# Interface changes in a nanobody designed against RsfS

The target was the ribosomal silencing factor RsfS from Eubacteriales.

Target sequence: MNREEMMVECAVKALQNKMAKNVVSLHVGAATIITDYFVLATGSNKSQMDAMIDGVQEEMRNAGYELRTREGQAQGGWVLLDYGDVVVHIFDNEMRDFYALDSTWRDVDKKTWTD

Starting nanobody, numbered sequentially along the chain: EVQLVESGGGLVKPGGSLRLSCAASGFTFSTYDMAWFRQAPGKEREFVSAIVYKIITPYADSVKGRFTISRDNAKNSLYLQMNSLRAEDTAVYYCAALSSFSGRPFYPEVYDYWGQGTLVTVSS

In silico complex, binder last:
Amino acid sequence: MNREEMMVECAVKALQNKMAKNVVSLHVGAATIITDYFVLATGSNKSQMDAMIDGVQEEMRNAGYELRTREGQAQGGWVLLDYGDVVVHIFDNEMRDFYALDSTWRDVDKKTWTD
Amino acid sequence: EVQLVESGGGLVKPGGSLRLSCAASGFTFSTYDMAWFRQAPGKEREFVSAIVYKIITPYADSVKGRFTISRDNAKNSLYLQMNSLRAEDTAVYYCAALSSFSGRPFYPEVYDYWGQGTLVTVSS
Repeated sequence: MNREEMMVECAVKALQNKMAKNVVSLHVGAATIITDYFVLATGSNKSQMDAMIDGVQEEMRNAGYELRTREGQAQGGWVLLDYGDVVVHIFDNEMRDFYALDSTWRDVDKKTWTD
Repeated sequence: EVQLVESGGGLVKPGGSLRLSCAASGFTFSTYDMAWFRQAPGKEREFVSAIVYKIITPYADSVKGRFTISRDNAKNSLYLQMNSLRAEDTAVYYCAALSSFSGRPFYPEVYDYWGQGTLVTVSS
């Protein structure tokens, strides 16, 4: 398992520990040079989204993965954590459906993570 | 002075295609989120598509699969490729720019700058 896949697993486990819904990874590196993976997750409310954001940052930091950029806030329904090779997207239900990244990136390898 | 100048509108038959352009100046284009909106006569301005955080491209349901948004940062230009055009696509199309991250790019109120628009007419 390469470094980027290990980063994805780290982020996914952190999201699952916070009971995130619809956790999906997309191998977008086949279609863009900006990053290798998107990790998508849905939170049911602002408090859970905040816990997911904190959890991902904590576990990624403990594993030695540096956050490059954080955008958005839980109350806006979309938070983006950019780790370079992996970008983690934490959505509320409305914004998950609006952005529909699973559909936009339909031609890349997709993994649905179940716990 | 910030300017957004749309072009490429015109008259086209149903099923046809047009490519809109928006030339930007007066700001660091590559750091802005960019969007297309449209306004039909007697209607509210509505969201068409955006490029958010460089590569994330949400589309309104009514245009998904038919329209493609793109940008060329070297040319300070935003584009909208419109295929399979329908009469309901008739509108003035506006380019918009946003300096701050917003998770809700479909709200016109979040945008800092607007172009003057280019008319697209889809008619037999």

All structures and binding effects described here were inferred by computation, not observed.

## Contacts around the target's E94–Y99 helix and W78

The first mutant carried R104→W in CDR3, where the arginine formed a salt bridge with target E94, hydrogen-bonded to the G76 backbone and rested against M95. With this change, predicted affinity fell sharply. No reliable binding pose emerged, probably because tryptophan could not reproduce the arginine's charged and polar contacts.

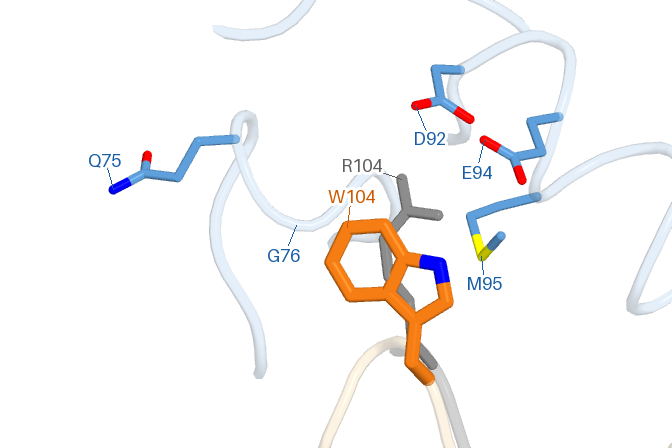
R104→W near target G76, D92, E94 and M95, with the old side chain gray, the new one orange and target residues blue. Here and below, any dashes link polar atoms that lie close in one sampled model; the description keeps to bonds found in a majority of the models.

F101→G removed a CDR3 ring that lay against target E71, G72 and W78. For this binder, the change was predicted to hinder binding. Glycine only grazed G72, and binder G103 lost its backbone hydrogen bond to target Y99, while binder Y53 traded packing against D82 for V87. The ring probably both covered the target surface and steadied the loop.

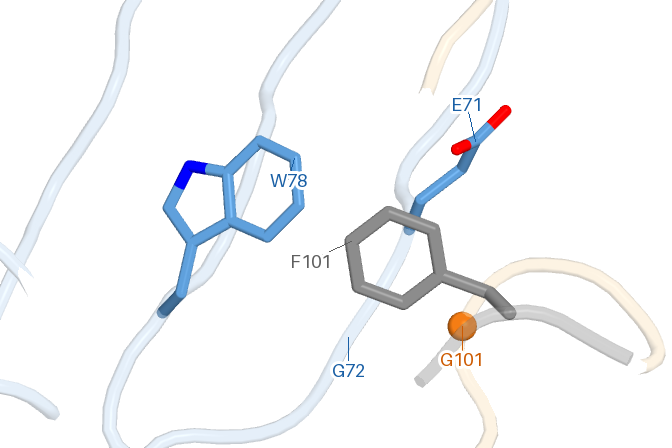
F101→G beside target E71, G72 and W78.

P58→G replaced a CDR2 proline that rested on target F98 and Y99. The prediction was that binding strengthened, and this mutant became the running best. Glycine scarcely reached either ring, but binder V52 gained contact with Y99. Removing proline's backbone constraint may have let CDR2 settle more favorably.

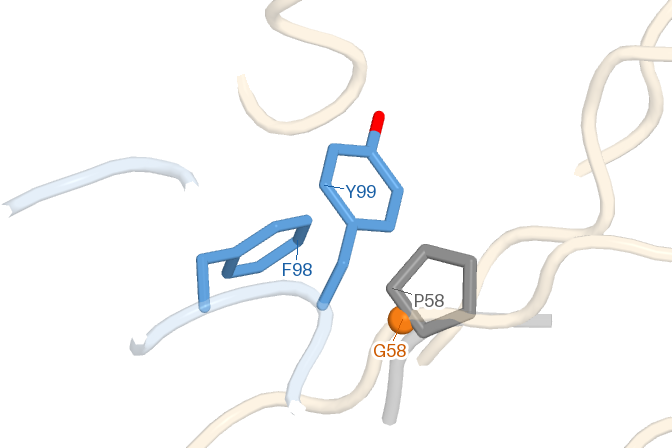
P58→G beside target F98 and Y99.

On that background, R104→M replaced an arginine that now paired with both target D92 and E94 while still contacting G76 and M95. The change brought a steep fall in predicted affinity. The binder could not be placed with confidence, suggesting that a long, flexible side chain was insufficient without the charge and hydrogen-bond donors.

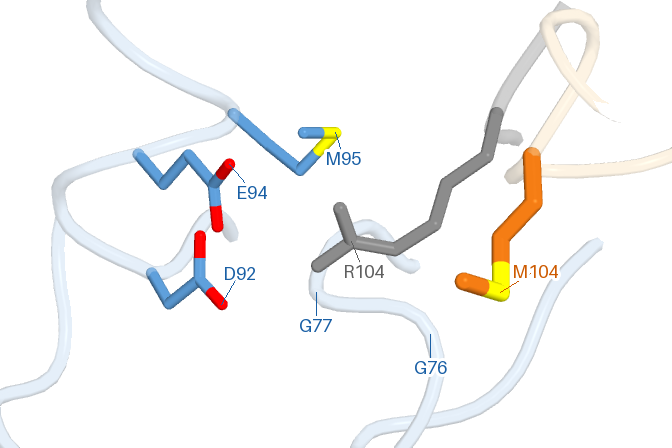
R104→M near target G76, D92, E94 and M95.

F101→Y added a hydroxyl to the CDR3 ring that contacted target E71, G72 and W78. This greatly hindered modelled binding. Tyrosine only brushed G72, and binder Y53, I55 and P105 lost their respective contacts with target E71, W105 and Y99. Accommodating the hydroxyl may have shifted both loops.

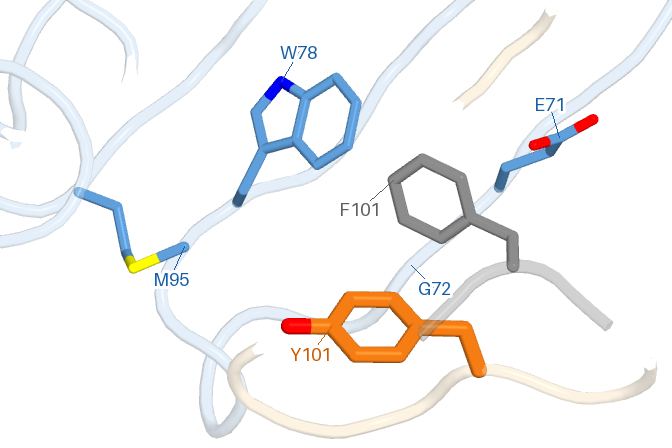
F101→Y among target E71, G72, W78 and M95.

## The CDR2 face

K54→L exchanged a CDR2 lysine that leaned on target I34. Binding was expected to remain about the same, and the change was not carried forward. Leucine kept the I34 contact, although binder Y53 lost its contact with target E71. An aliphatic chain appeared sufficient here, with or without a charge.

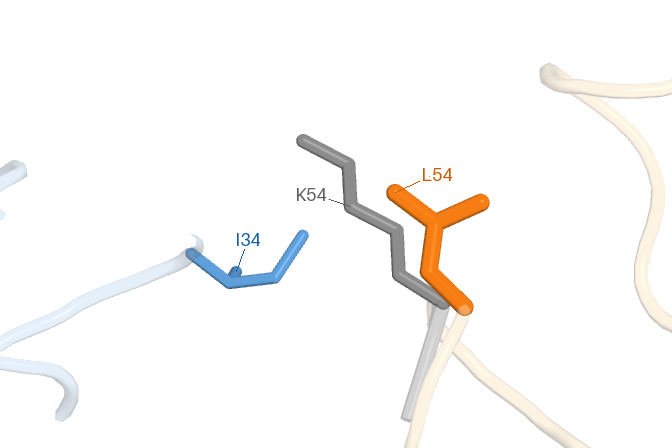
K54→L beside target I34.

T57→Y enlarged a CDR2 residue that lay just within reach of target Y99 and T104. With this change, computed affinity dropped far below that of the running best. Tyrosine retained only a marginal contact with Y99, and the contacts did not explain so large a loss.

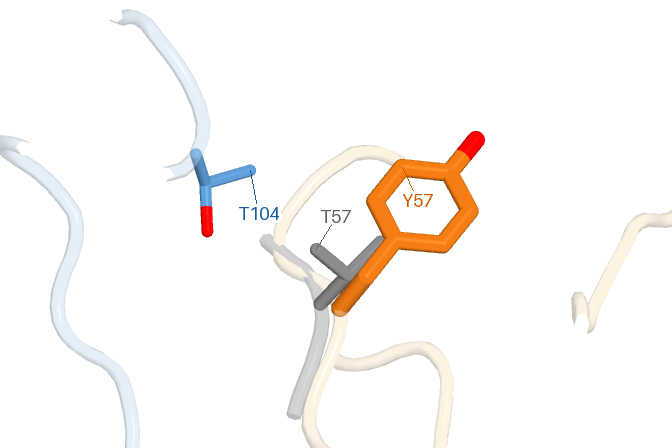
T57→Y near target T104.

Y53→L replaced a CDR2 tyrosine that lay across target E71, L80 and D82 and hydrogen-bonded to D82. The change was predicted to impair binding severely. No dependable pose was found, possibly because leucine offered neither a broad ring to cover these strands nor a hydrogen bond.

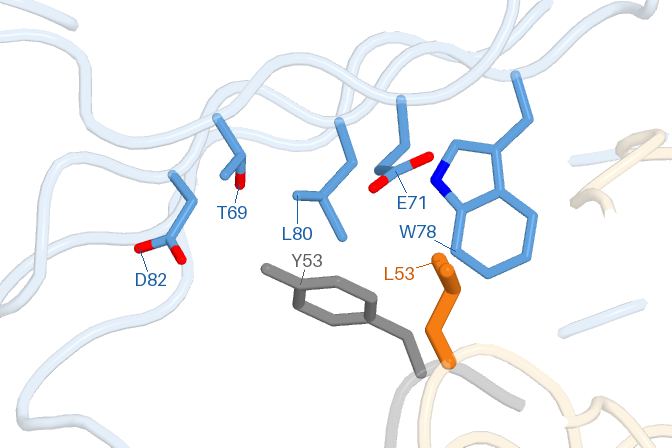
Y53→L near target E71, W78, L80 and D82.

## CDR3 and the target's aromatic surfaces

P105→V altered a CDR3 proline in contact with target F98 and Y99. The calculations indicated stronger binding, and the change joined P58→G in the running best. Valine kept the F98 contact but not the one with Y99, so the contacts alone did not account for the gain. A less constrained backbone with a compact nonpolar side chain may have suited the loop.

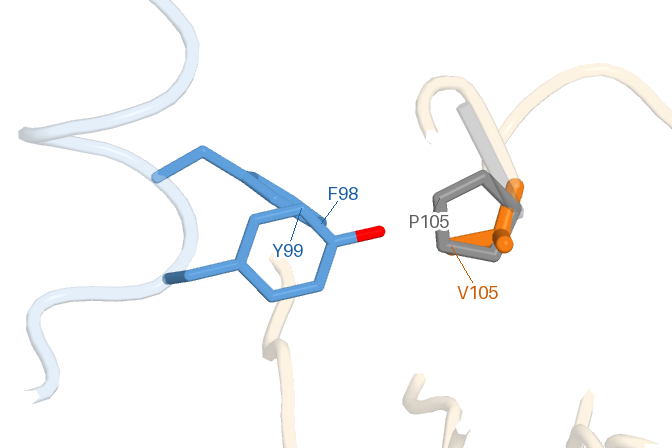
P105→V beside target F98 and Y99.

I55→A shortened a CDR2 side chain nestled among target I34, F38 and W105. Predicted affinity fell steeply as a result. Alanine reached only I34, which probably left this hydrophobic patch underfilled.

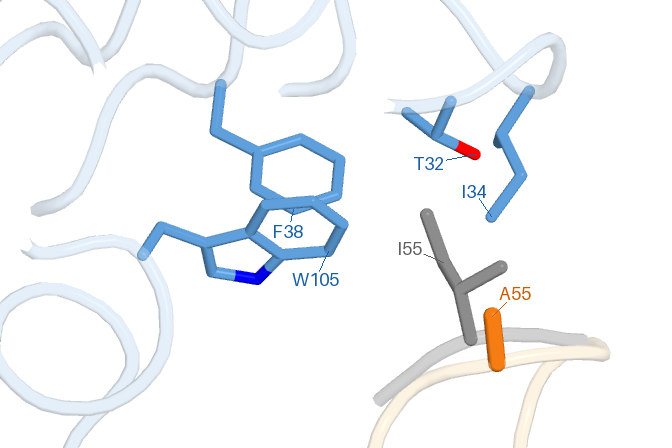
I55→A among target T32, I34, F38 and W105.

F101→Y was then made on the V105 background, where the phenylalanine still touched target E71, G72 and W78. For this binder too, it strongly hindered modelled binding. Tyrosine held G72 and W78 but lost E71. That modest difference did not fully explain the result, although a polar hydroxyl may have been costly to bury.

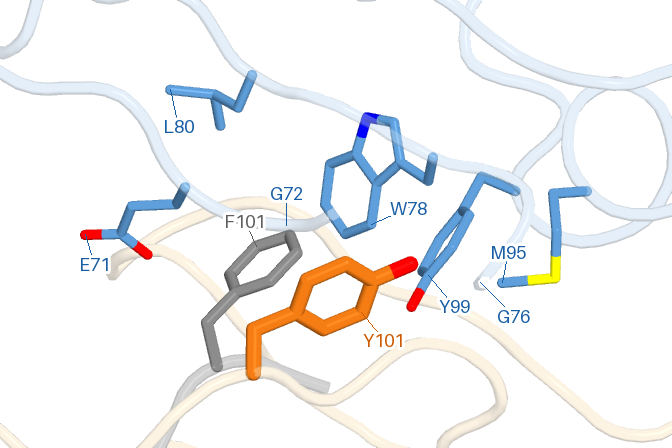
F101→Y among target E71, G72, W78, L80 and Y99.

R104→T put a short polar residue in place of the CDR3 arginine that engaged target D92, E94, M95 and the G76 backbone. The expectation from modelling was much weaker binding. No convincing pose resulted. Together with the tryptophan and methionine mutants, this suggested that the acidic site needed a positive charge with long reach.

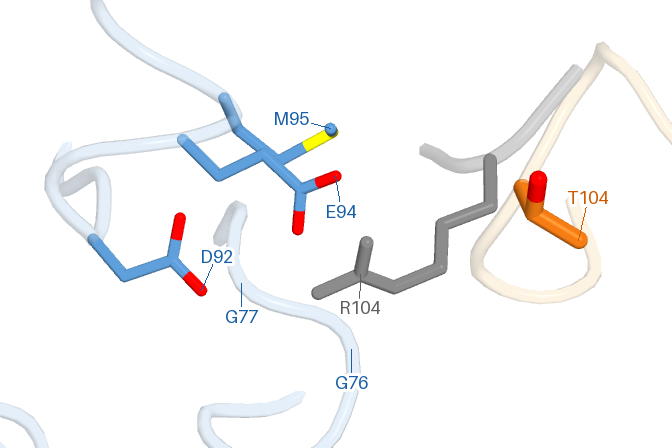
R104→T, laid onto the earlier design's pose, near target G76, D92, E94 and M95.

V105→H replaced the CDR3 valine that sat against target F98. Through this change, the binder's computed affinity declined greatly. Histidine hydrogen-bonded to target Y99, but the F98 packing disappeared, as did binder G103's backbone bond to Y99 and binder I55's contact with target F38. The larger, polar ring apparently disrupted more than its new bond repaid.

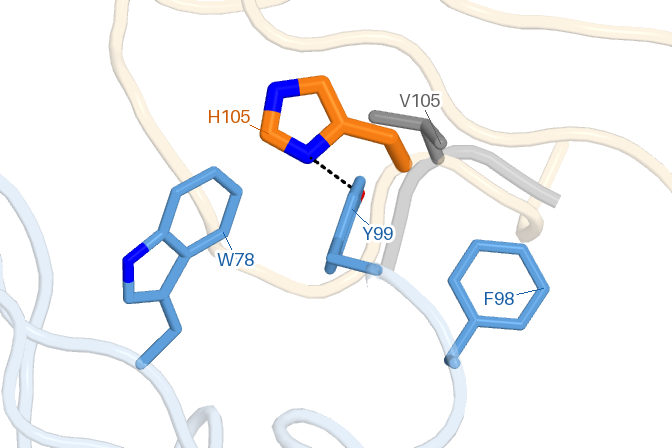
V105→H near target W78, F98 and Y99.

## CDR2 across target I34, the strands and the helix

K54→F introduced an aromatic ring where the CDR2 lysine met target I34. The change hindered predicted binding. Phenylalanine made only glancing contact with I34. Since leucine had been tolerated, the ring's shape was a likelier cause than the lost charge.

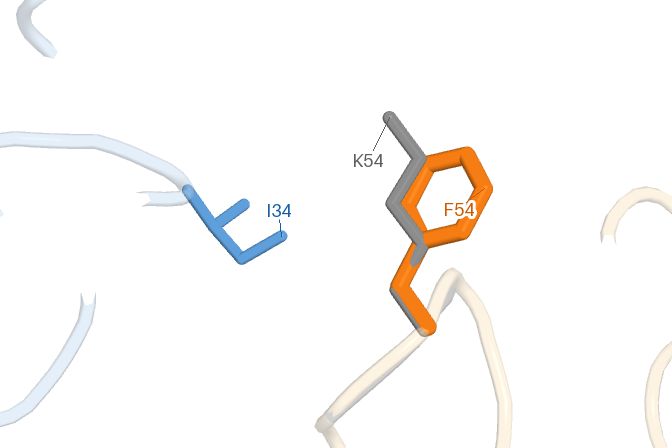
K54→F beside target I34.

Y53→L was repeated on the running best, whose tyrosine contacted target L80 and D82 and hydrogen-bonded to the latter. The prediction was again that binding weakened greatly. The complex had no well-defined pose, consistent with leucine covering too little of the strand surface.

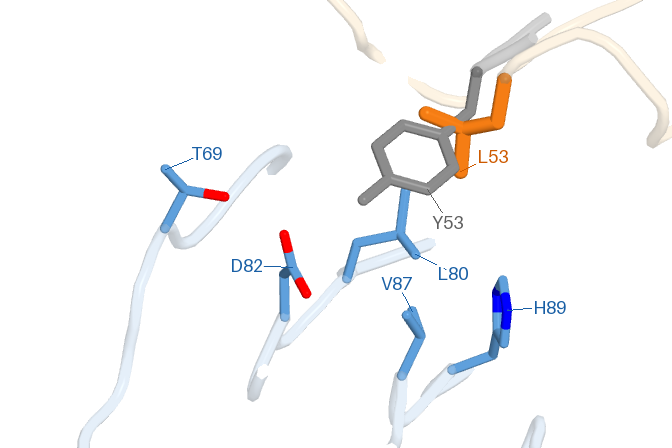
Y53→L near target L80, D82, V87 and H89.

Y53→W + G58→V changed two CDR2 residues: the tyrosine that engaged target L80 and D82, and the glycine that skimmed target F98 and Y99. With this pair, predicted affinity rose, and the mutant became the running best. Tryptophan lacked the D82 hydrogen bond but spread across target I34, L80, D82 and V87, while valine restored packing against F98 and Y99. Broader nonpolar contact probably outweighed the lost bond, and valine may have filled proline's former place without its constraint. Neither change was tested alone, so neither could be credited separately.

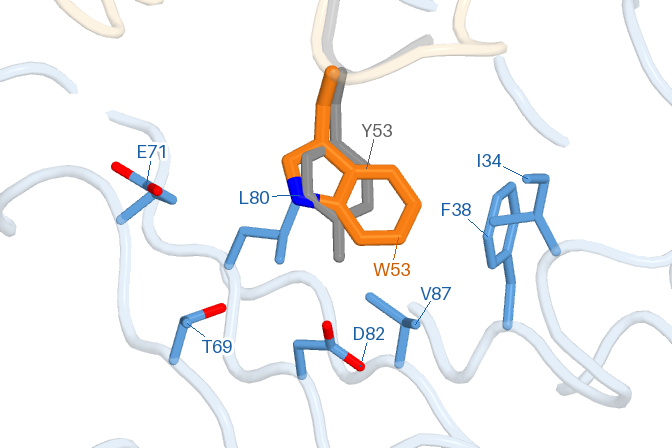
Y53→W among target I34, L80, D82 and V87.

## The interface as a whole

The best design overall differed from the start by Y53→W + P58→V + P105→V. It had a confidently modelled interface and was predicted to bind far better than the starting nanobody.

Final sequence: EVQLVESGGGLVKPGGSLRLSCAASGFTFSTYDMAWFRQAPGKEREFVSAIVWKIITVYADSVKGRFTISRDNAKNSLYLQMNSLRAEDTAVYYCAALSSFSGRVFYPEVYDYWGQGTLVTVSS

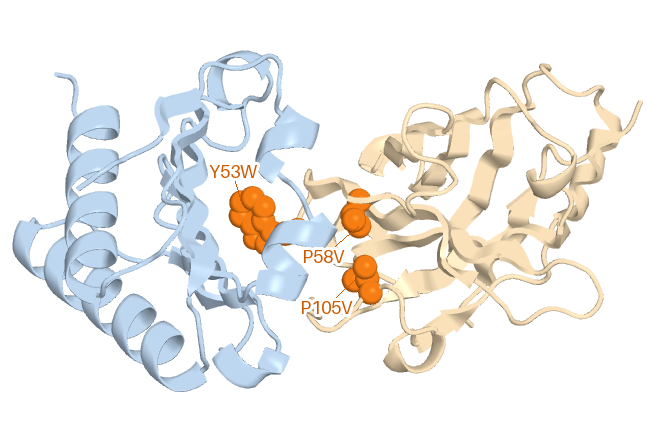
The final complex, with the target pale blue, the binder pale orange and the side chains that differ from the start shown as orange spheres.

The predictions favored a largely nonpolar interface with one charged anchor, binder R104, facing target D92 and E94. In CDR2 they favored a large aromatic residue at 53 over target L80 and D82, isoleucine at 55 against I34 and W105, and lysine or leucine at 54. Position 58 did better with glycine than proline, and better again with valine when paired with W53. In CDR3 they favored phenylalanine at 101 against target E71, G72 and W78, and valine at 105 against F98. Binder F47, V52, I56 and F106 also contacted the target's aromatic residues, and the G103 backbone bonded to Y99, but these positions were never varied.

The predictions argued against uncharged replacements at binder 104, smaller side chains at 53, 55 or 101, a hydroxyl on the ring at 101, aromatic rings at 54 or 57, and histidine at 105.